# Side-chain requirements of an antibody against a bacterial DUF5659 protein

The surface that the antibody covers on its target, a bacterial DUF5659 domain-containing protein, combines a partly hydrophobic helix face, a stretch of β-strand and neighbouring loops rich in charged residues. Nothing here is measured: structures and outcomes alike are computational predictions.

Target sequence: MKTKDFGISCLLASHRCEMTGHELDQRGQVWIEFRDTDLTRKLEREFFSGTATVNLADYLSAYKNIKTLIFNLRRQAYGDQEYELHRRPANI

Starting Fv: VH: QVQLVQSGAEVKKPGSSVKVSCKASGGNVISDALIWVRQAPGQGLEWMGRIIPLFGQPNYAQKFQGRVTITADKSTTTAYMELSSLRSEDTAVYYCARGLPYTFSYPIADWGQGTLVTVSS VL: DIQMTQSPSTLSASVGDRVTITCRASQSVNTRLAWYQQKPGKAPKLLIYKASTLQSGVPSRFSGSGSGTEFTLTISSLQPDDFATYYCQQSDDGRYTFGQGTKLEIK

Structure prediction before any mutation:
């Protein structure tokens, strides 16, 4: 399962779903891929239906970690590899 | 420029354990994949497992499940691989490596110098 | 785990030859495939990732193609520095599997 939604990414990470990859696209948006399991599908359905639940401490940790990931990906792309995109995208 | 520096060579007896360290220097790698690969003498590359230090939870190749433990210390940018119940066929060079996430594939861009582990009686 | 099979296991060729190495996956890995070069006593070096993307600093005589279950590495004009062992590696589902390797030898 692949998503650019910050909320879904934090929900999946807070439930310790396995991250299988991530990528910064040419528009500067961060996509995160999670292993496709019954749990990841259930959490995605619950997110869109407004019924998802999470431990608050786990969510805050996931929030911090996902923000750190996004920051590091952008810094690496714009600072180290001279990527042509010079504007930070608004998707956070 | 990121450099991966591994702990030194070890000689172990069958039935014991080995713990190999891998320290990243010259950059922040906590959001990259840190990958463990071994190579027995005259043999091919064999993936053991990986960890993304920022998110914790490692994954392991099926062959090593139950014998390998991979951990990381985010504050020191150091990863560890511990292999238990060693046998003579575990004699190999053990590499740590850094995978970059630009392609959803984490292609392995940087390799440590390797750590020779010899298992003999 | 996904299995990767390379062919041939050993390839003899001369400087200037065009060389092709193939890699087959037991199930689709989309384009999540990389190629590595390894010389004796050294760590592997990344050549190609995402099936066809050339790594920075790798000579343009190297190219990769394929998707799904079948992939090729091509060296368009073999140079003396290219005699080495080559590995394919899939990374689908955040797991890694290497092919058994192809040793490229001077004829």
């Amino acid at each position: 399962m692949k998503t650019k939604d910050f909320g879904i990414s934090c929900l999946l990470a807070s439930h310790r779903c396995e991250m299988t990859g991530h990528e910064l696209d040419q528009r500067g948006q961060v996509w995160i891929e999670f292993r496709d399991t019954d749990l990841t599908r259930k959490l995605e359905r619950e997110f869109f239906s407004g019924t998802a639940t999470v431990n608050l401490a786990d969510y805050l940790s996931a929030y911090k970690n996902i923000k750190t990931l996004i920051f590091n990906l952008r810094r690496q792309a714009y600072g180290d590899q001279e990527y042509e995109l010079h504007r930070r995208p608004a998707n956070i | 420029q990121v450099q991966l520096v591994q702990s030194g060579a070890e000689v172990k007896k069958p039935g014991s354990s080995v713990k190999v360290s891998c320290k990243a220097s010259g950059g922040n790698v906590i959001s990259d994949a840190l990958i463990w690969v071994r190579q027995a003498p005259g043999q091919g590359l064999e993936w053991m497992g990986r960890i993304i230090p920022l998110f914790g939870q490692p994954n392991y190749a099926q062959k090593f499940q139950g014998r390998v433990t991979i951990t990381a210390d985010k504050s020191t940018t150091t990863a560890y691989m511990e292999l238990s119940s060693l046998r003579s066929e575990d004699t190999a060079v053990y590499y740590c490596a850094r995978g970059l996430p630009y392609t959803f594939s984490y292609p392995i861009a940087d390799w440590g110098q390797g750590t020779l582990v010899t298992v003999s009686s | 785990d996904i299995q990767m099979t390379q062919s041939p296991s050993t390839l003899s060729a001369s400087v200037g030859d065009r060389v092709t190495i193939t890699c087959r996956a037991s199930q689709s890995v989309n384009t999540r495939l990389a190629w590595y070069q390894q010389k004796p006593g050294k760590a592997p070096k990344l050549l190609i990732y995402k099936a066809s993307t050339l790594q920075s600093g790798v000579p343009s005589r190297f190219s990769g193609s394929g998707s799904g279950t079948e992939f090729t590495l091509t060296i368009s004009s073999l140079q003396p520095d290219d005699f080495a062992t080559y590995y394919c590696q899939q990374s689908d589902d955040g797991r890694y599997t290497f092919g058994q390797g192809t040793k490229l030898e001077i004829k």

Antibody residues carry the prefix H: (heavy chain) or L: (light chain), and unprefixed residues belong to the target. Numbering is sequential along each chain. In the starting design, the first running best, CDR-H1 and CDR-H2 meet the helix around Leu69, CDR-H3 follows the Thr20–Glu23 strand, and the light chain forms salt bridges with Glu18, Glu33 and Arg35.

## 1. H:Leu54→His

Swapping in H:Leu54→His is predicted to leave a far weaker binder, and the starting design stands. In CDR-H2, the leucine rests against Asn65, Thr68 and Leu69. The variant cannot be placed reliably, but a polar imidazole plausibly suits this helix face less than an aliphatic group does.

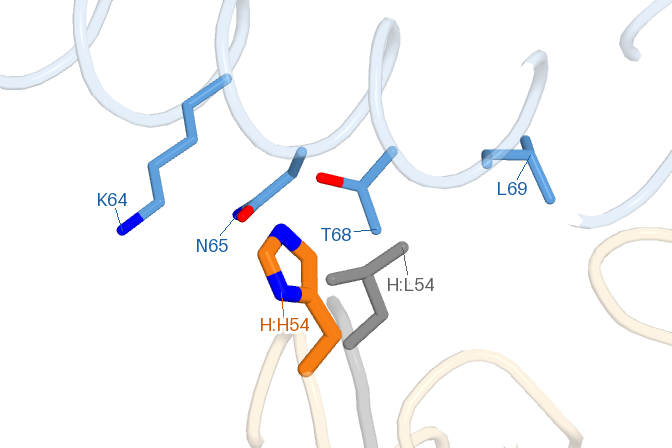
H:Leu54→His, laid onto the earlier pose near Lys64, Asn65, Thr68 and Leu69, with the old side chain gray, the new orange and target residues blue. Here and below, any dashes link polar atoms that lie close in one sampled model; the description keeps to bonds found in a majority of the models.

## 2. H:Ser31→Asn

Under H:Ser31→Asn, the modelled interaction is strongly favoured, and the variant becomes the running best. Both residues touch Leu69 and hydrogen-bond to Asn72 from CDR-H1, but the longer amide also lies against Asn72. This closer fit may explain the gain, although contacts shift in CDR-H2 and CDR-H3 as well.

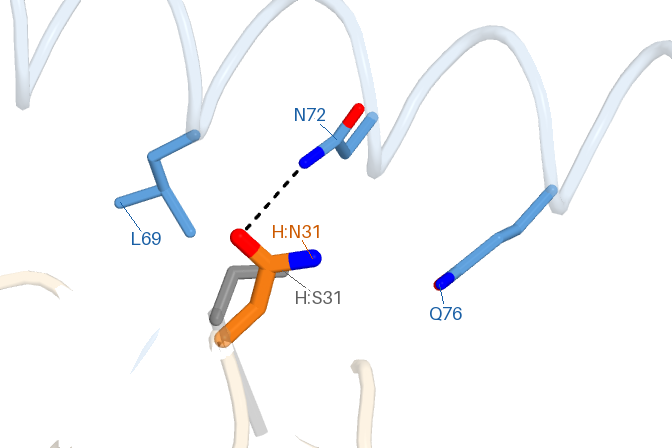
H:Ser31→Asn beside Leu69, Asn72 and Gln76.

## 3. H:Gln57→Trp and H:Phe104→Met

Relative to the running best, H:Gln57→Trp with H:Phe104→Met strengthens the predicted association, and both are carried forward. In CDR-H2, glutamine meets only Arg16, whereas the broad indole also reaches Ala13 and hydrogen-bonds to the Arg16 backbone. In CDR-H3, methionine keeps the neighbours of phenylalanine, including His22 and Trp31. The new contacts point to tryptophan, but neither mutation is isolated here.

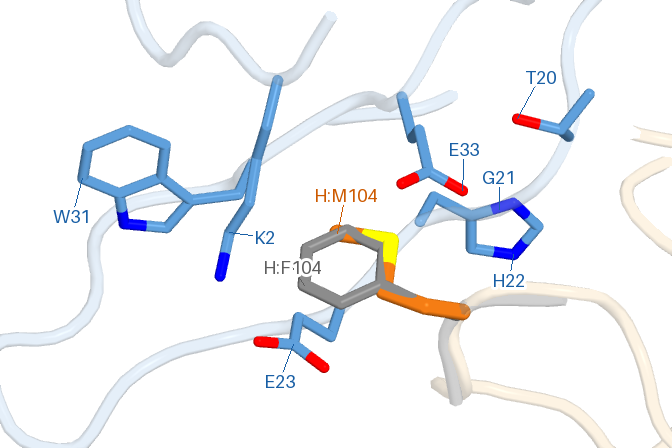
H:Phe104→Met among Lys2, the Thr20–Glu23 strand, Trp31 and Glu33.

## 4. H:Asn31→His and H:Tyr106→Leu

The pair H:Asn31→His and H:Tyr106→Leu is predicted to be strongly affinity-reducing and is dropped. Beforehand, the asparagine bonds to Asn72, while the CDR-H3 tyrosine covers Thr20, Gly21 and His22 and hydrogen-bonds to the last. Leucine has neither ring nor hydroxyl, but the variant yields no dependable pose, and either mutation could be responsible.

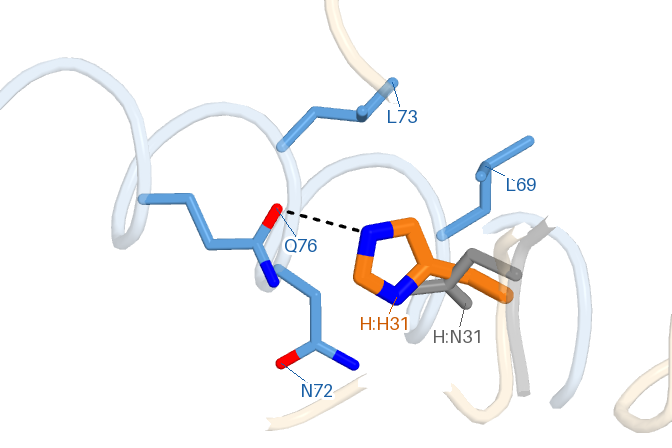
H:Asn31→His near Leu69, Asn72, Leu73 and Gln76.

## 5. H:Asn28→Ser

Introducing H:Asn28→Ser is expected to leave an about equally good binder, so the running best is unchanged. Neither residue makes lasting contact with the target, consistent with a CDR-H1 position outside the interface.

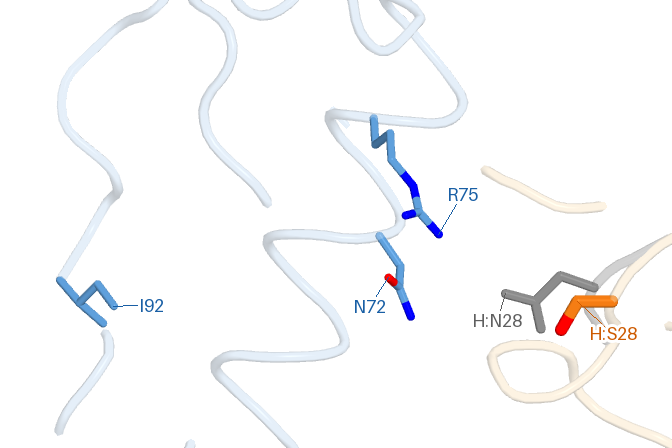
H:Asn28→Ser with Asn72, Arg75 and Ile92.

## 6. H:Tyr106→Ser

With H:Tyr106→Ser, the computed interaction is strongly disfavoured, and tyrosine stays. No trustworthy arrangement of the complex emerges. Serine retains a hydroxyl, so the loss suggests that the ring's reach and its coverage of Thr20–His22 matter.

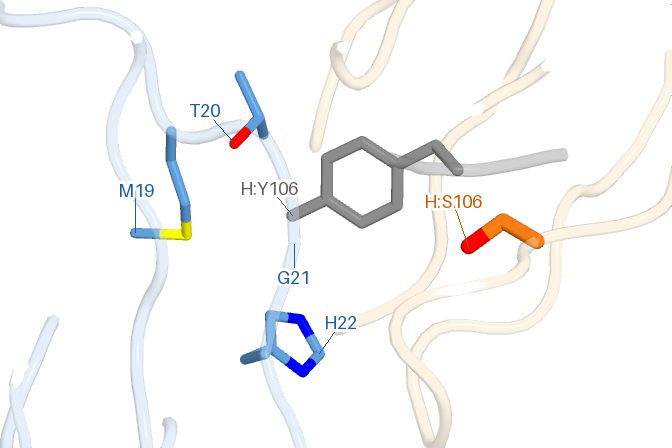
H:Tyr106→Ser with Met19, Thr20, Gly21 and His22.

## 7. H:Ser105→Val

Against the running best, H:Ser105→Val greatly weakens the predicted association and is not kept. This CDR-H3 serine pairs its backbone with that of Thr20. A β-branched valine might crowd the pairing, but the variant's placement is too uncertain to show a cause.

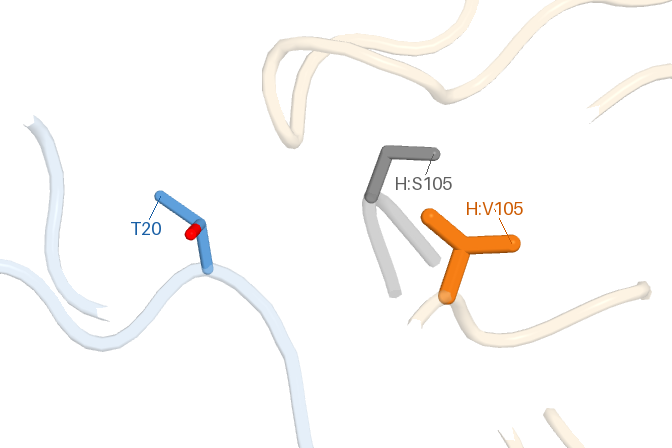
H:Ser105→Val beside Thr20.

## 8. H:Tyr106→His

The prediction classes H:Tyr106→His as strongly affinity-reducing, and the running best stands. Histidine touches only Gly21, and the backbone hydrogen bonds from H:Thr103 to His22 and from H:Ser105 to Thr20 disappear. The larger tyrosine may therefore help seat the whole loop along the strand.

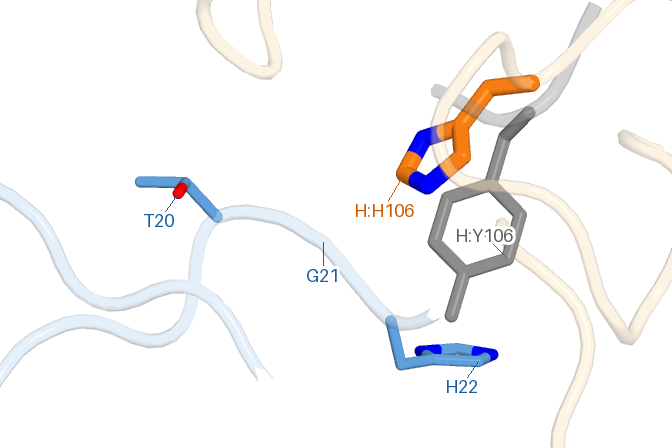
H:Tyr106→His near Thr20, Gly21 and His22, with the old binder laid onto the new pose.

## 9. H:Thr103→His and L:Asp93→Ser

Swapping in H:Thr103→His and L:Asp93→Ser is predicted to give a much weaker binder, and neither is retained. Histidine preserves the backbone bond to His22. In CDR-L3, serine still touches Arg35 but cannot form the aspartate's salt bridge. The missing charge is a plausible cause, though a cost from histidine cannot be excluded.

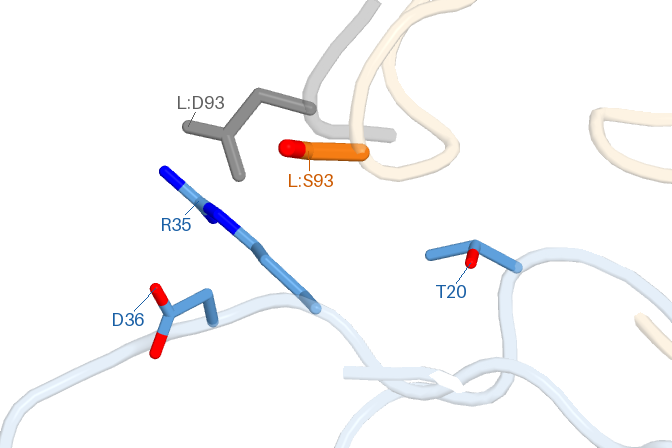
L:Asp93→Ser with Thr20, Arg35 and Asp36.

## 10. H:Tyr102→Gly

Under H:Tyr102→Gly, the modelled interaction is favoured, giving a new running best. The CDR-H3 tyrosine leans on Leu73 and hydrogen-bonds to Gln76, whereas glycine only grazes His22, Glu23 and Leu73, so local contacts do not explain the gain. Elsewhere, H:Trp57 acquires a hydrogen bond to the Cys17 backbone and H:Tyr106 one to the Gly21 backbone. A smaller, more flexible residue may let these side chains settle.

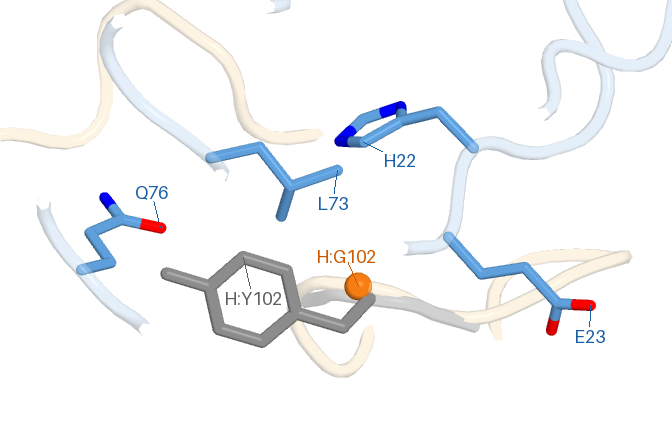
H:Tyr102→Gly among His22, Glu23, Leu73 and Gln76.

## 11. H:Trp57→Met

Relative to the running best, H:Trp57→Met weakens the computed association and is set aside. Methionine stays against Arg16 but loses Ala13 and the hydrogen bonds to the Arg16 and Cys17 backbones. This site appears to reward the indole's breadth and its NH donor, both absent from methionine.

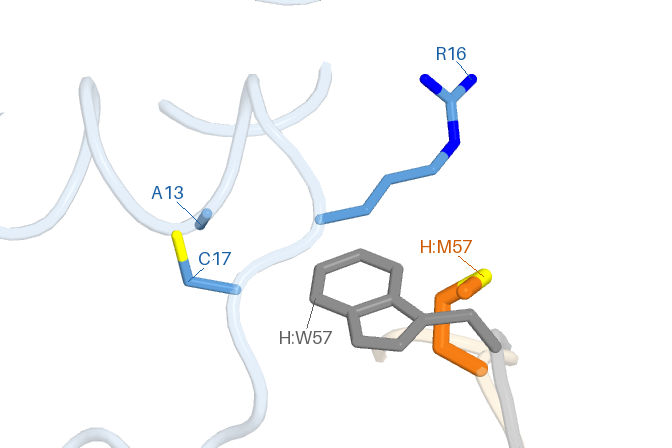
H:Trp57→Met beside Ala13, Arg16 and Cys17.

## 12. H:Asn31→Met and H:Leu54→Thr

Together, H:Asn31→Met and H:Leu54→Thr are predicted to be affinity-reducing and are discarded. Methionine touches Thr68 and Leu69 but gives up the bond to Asn72. The shorter threonine forms a backbone hydrogen bond to Asn65 yet no longer reaches Thr68 or Leu69, and H:Phe55 also leaves Leu69. Either mutation could loosen the hold on the helix.

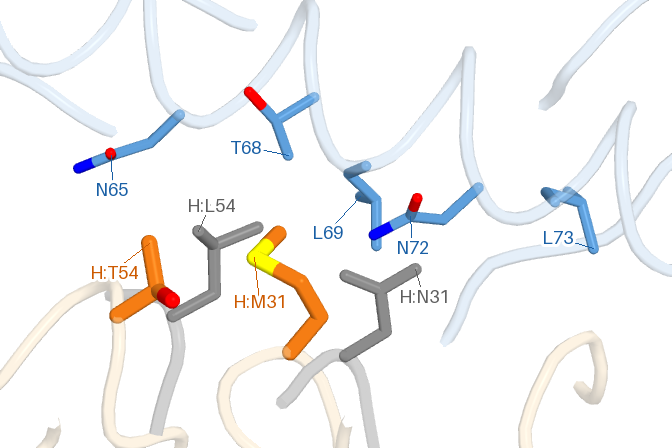
H:Asn31→Met and H:Leu54→Thr along Asn65, Thr68, Leu69, Asn72 and Leu73.

## 13. L:Arg32→Glu and L:Asp93→Thr

Introducing L:Arg32→Glu and L:Asp93→Thr is expected to leave a far weaker binder, so the running best holds. The salt bridges to Glu33 and Arg35 both vanish. The CDR-L1 glutamate makes no stable contact, perhaps repelled by Glu33, and threonine keeps only a backbone bond to Arg35. Their separate costs are unresolved.

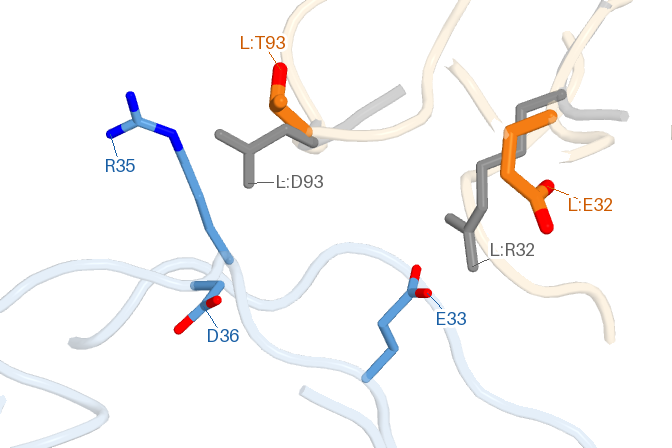
L:Arg32→Glu and L:Asp93→Thr with Glu33, Arg35 and Asp36.

## 14. L:Arg32→Phe

With L:Arg32→Phe, the predicted interaction is disfavoured, and arginine is retained. The uncharged ring merely brushes Glu33. New hydrogen bonds from H:Ser105 to Glu33 apparently do not make up for the lost salt bridge, suggesting that positive charge is useful here.

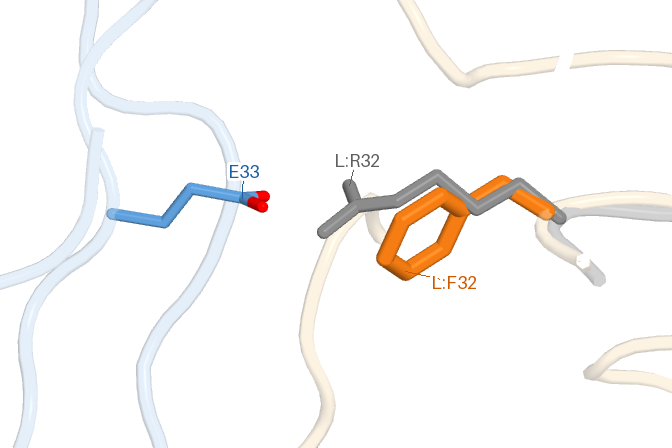
L:Arg32→Phe beside Glu33.

## 15. H:Asn31→His

Compared with the running best, H:Asn31→His leaves the modelled association about the same and is not adopted. Like asparagine, histidine contacts Leu69 and Asn72 and hydrogen-bonds to the latter; an added bond to Gln76 brings no evident benefit. This tolerance implicates H:Tyr106→Leu in the loss in variant 4, although the background now differs at H:102.

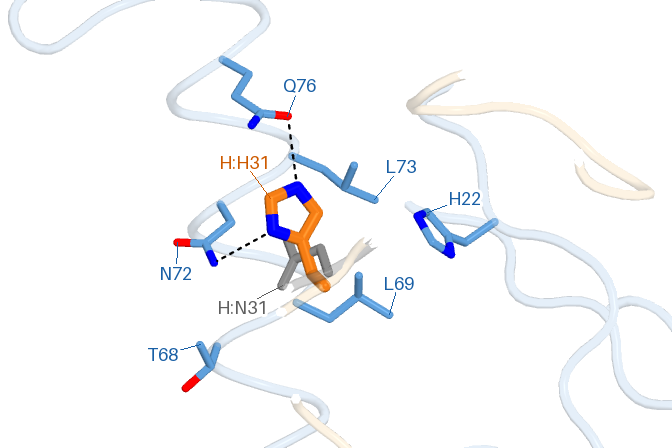
H:Asn31→His with His22, Thr68, Leu69, Asn72, Leu73 and Gln76.

## 16. H:Asn31→Ser and H:Tyr106→His

The combination of H:Asn31→Ser and H:Tyr106→His is computed to be strongly affinity-reducing and is rejected. Serine bonds to Asn72 without resting against it. Histidine keeps the His22 bond this time but loses Thr20 and the bond to Gly21, while H:Trp57 loses Ala13 and its bonds to the target backbone. Variants 2 and 8 suggest that both mutations contribute.

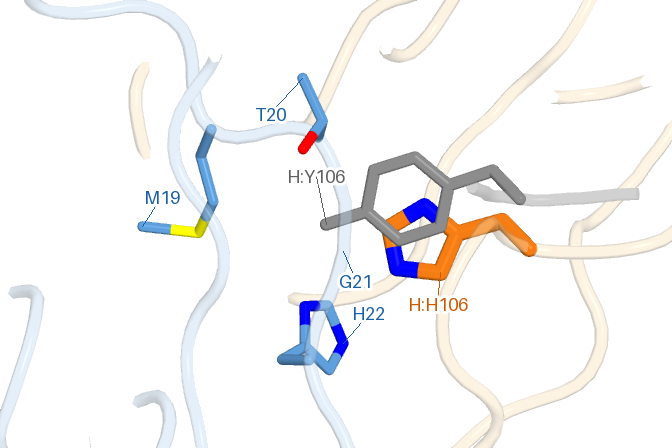
H:Tyr106→His near Met19, Thr20, Gly21 and His22.

## The final design and what the target favours

The best design overall is variant 10, which carries H:Ser31→Asn, H:Gln57→Trp, H:Tyr102→Gly and H:Phe104→Met. Its interface is confidently modelled, and its predicted binding is far better than that of the starting design.

Final Fv: VH: QVQLVQSGAEVKKPGSSVKVSCKASGGNVINDALIWVRQAPGQGLEWMGRIIPLFGWPNYAQKFQGRVTITADKSTTTAYMELSSLRSEDTAVYYCARGLPGTMSYPIADWGQGTLVTVSS VL: DIQMTQSPSTLSASVGDRVTITCRASQSVNTRLAWYQQKPGKAPKLLIYKASTLQSGVPSRFSGSGSGTEFTLTISSLQPDDFATYYCQQSDDGRYTFGQGTKLEIK

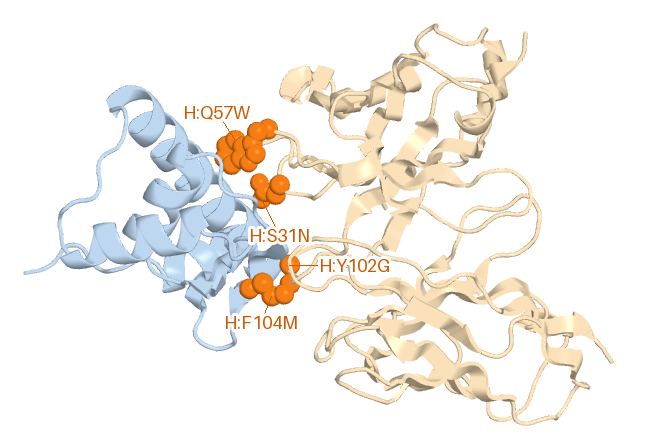
The final complex, with the target pale blue, the binder pale orange and side chains that differ from the start as orange spheres.

Along the strand, the predictions favour backbone pairing through H:Thr103 and H:Ser105, supported by tyrosine at H:106. Glycine is preferred to tyrosine at H:102, and methionine is accommodated at H:104. On the helix, they favour hydrophobic cover from H:Leu54, alongside the unvaried H:Phe55, and a polar H:31 large enough to lie against Asn72, either asparagine or histidine. Tryptophan at H:57 suits the Arg16–Cys17 backbone, while L:Arg32 and probably L:Asp93 supply useful counter-charges to Glu33 and Arg35. The salt bridges from H:Arg50 and L:Arg95 to Glu18 persist but are untested.

The same predictions argue against shrinking H:Tyr106, placing valine at H:105 or methionine at H:57, making H:54 polar, and removing the light chain's complementary charges.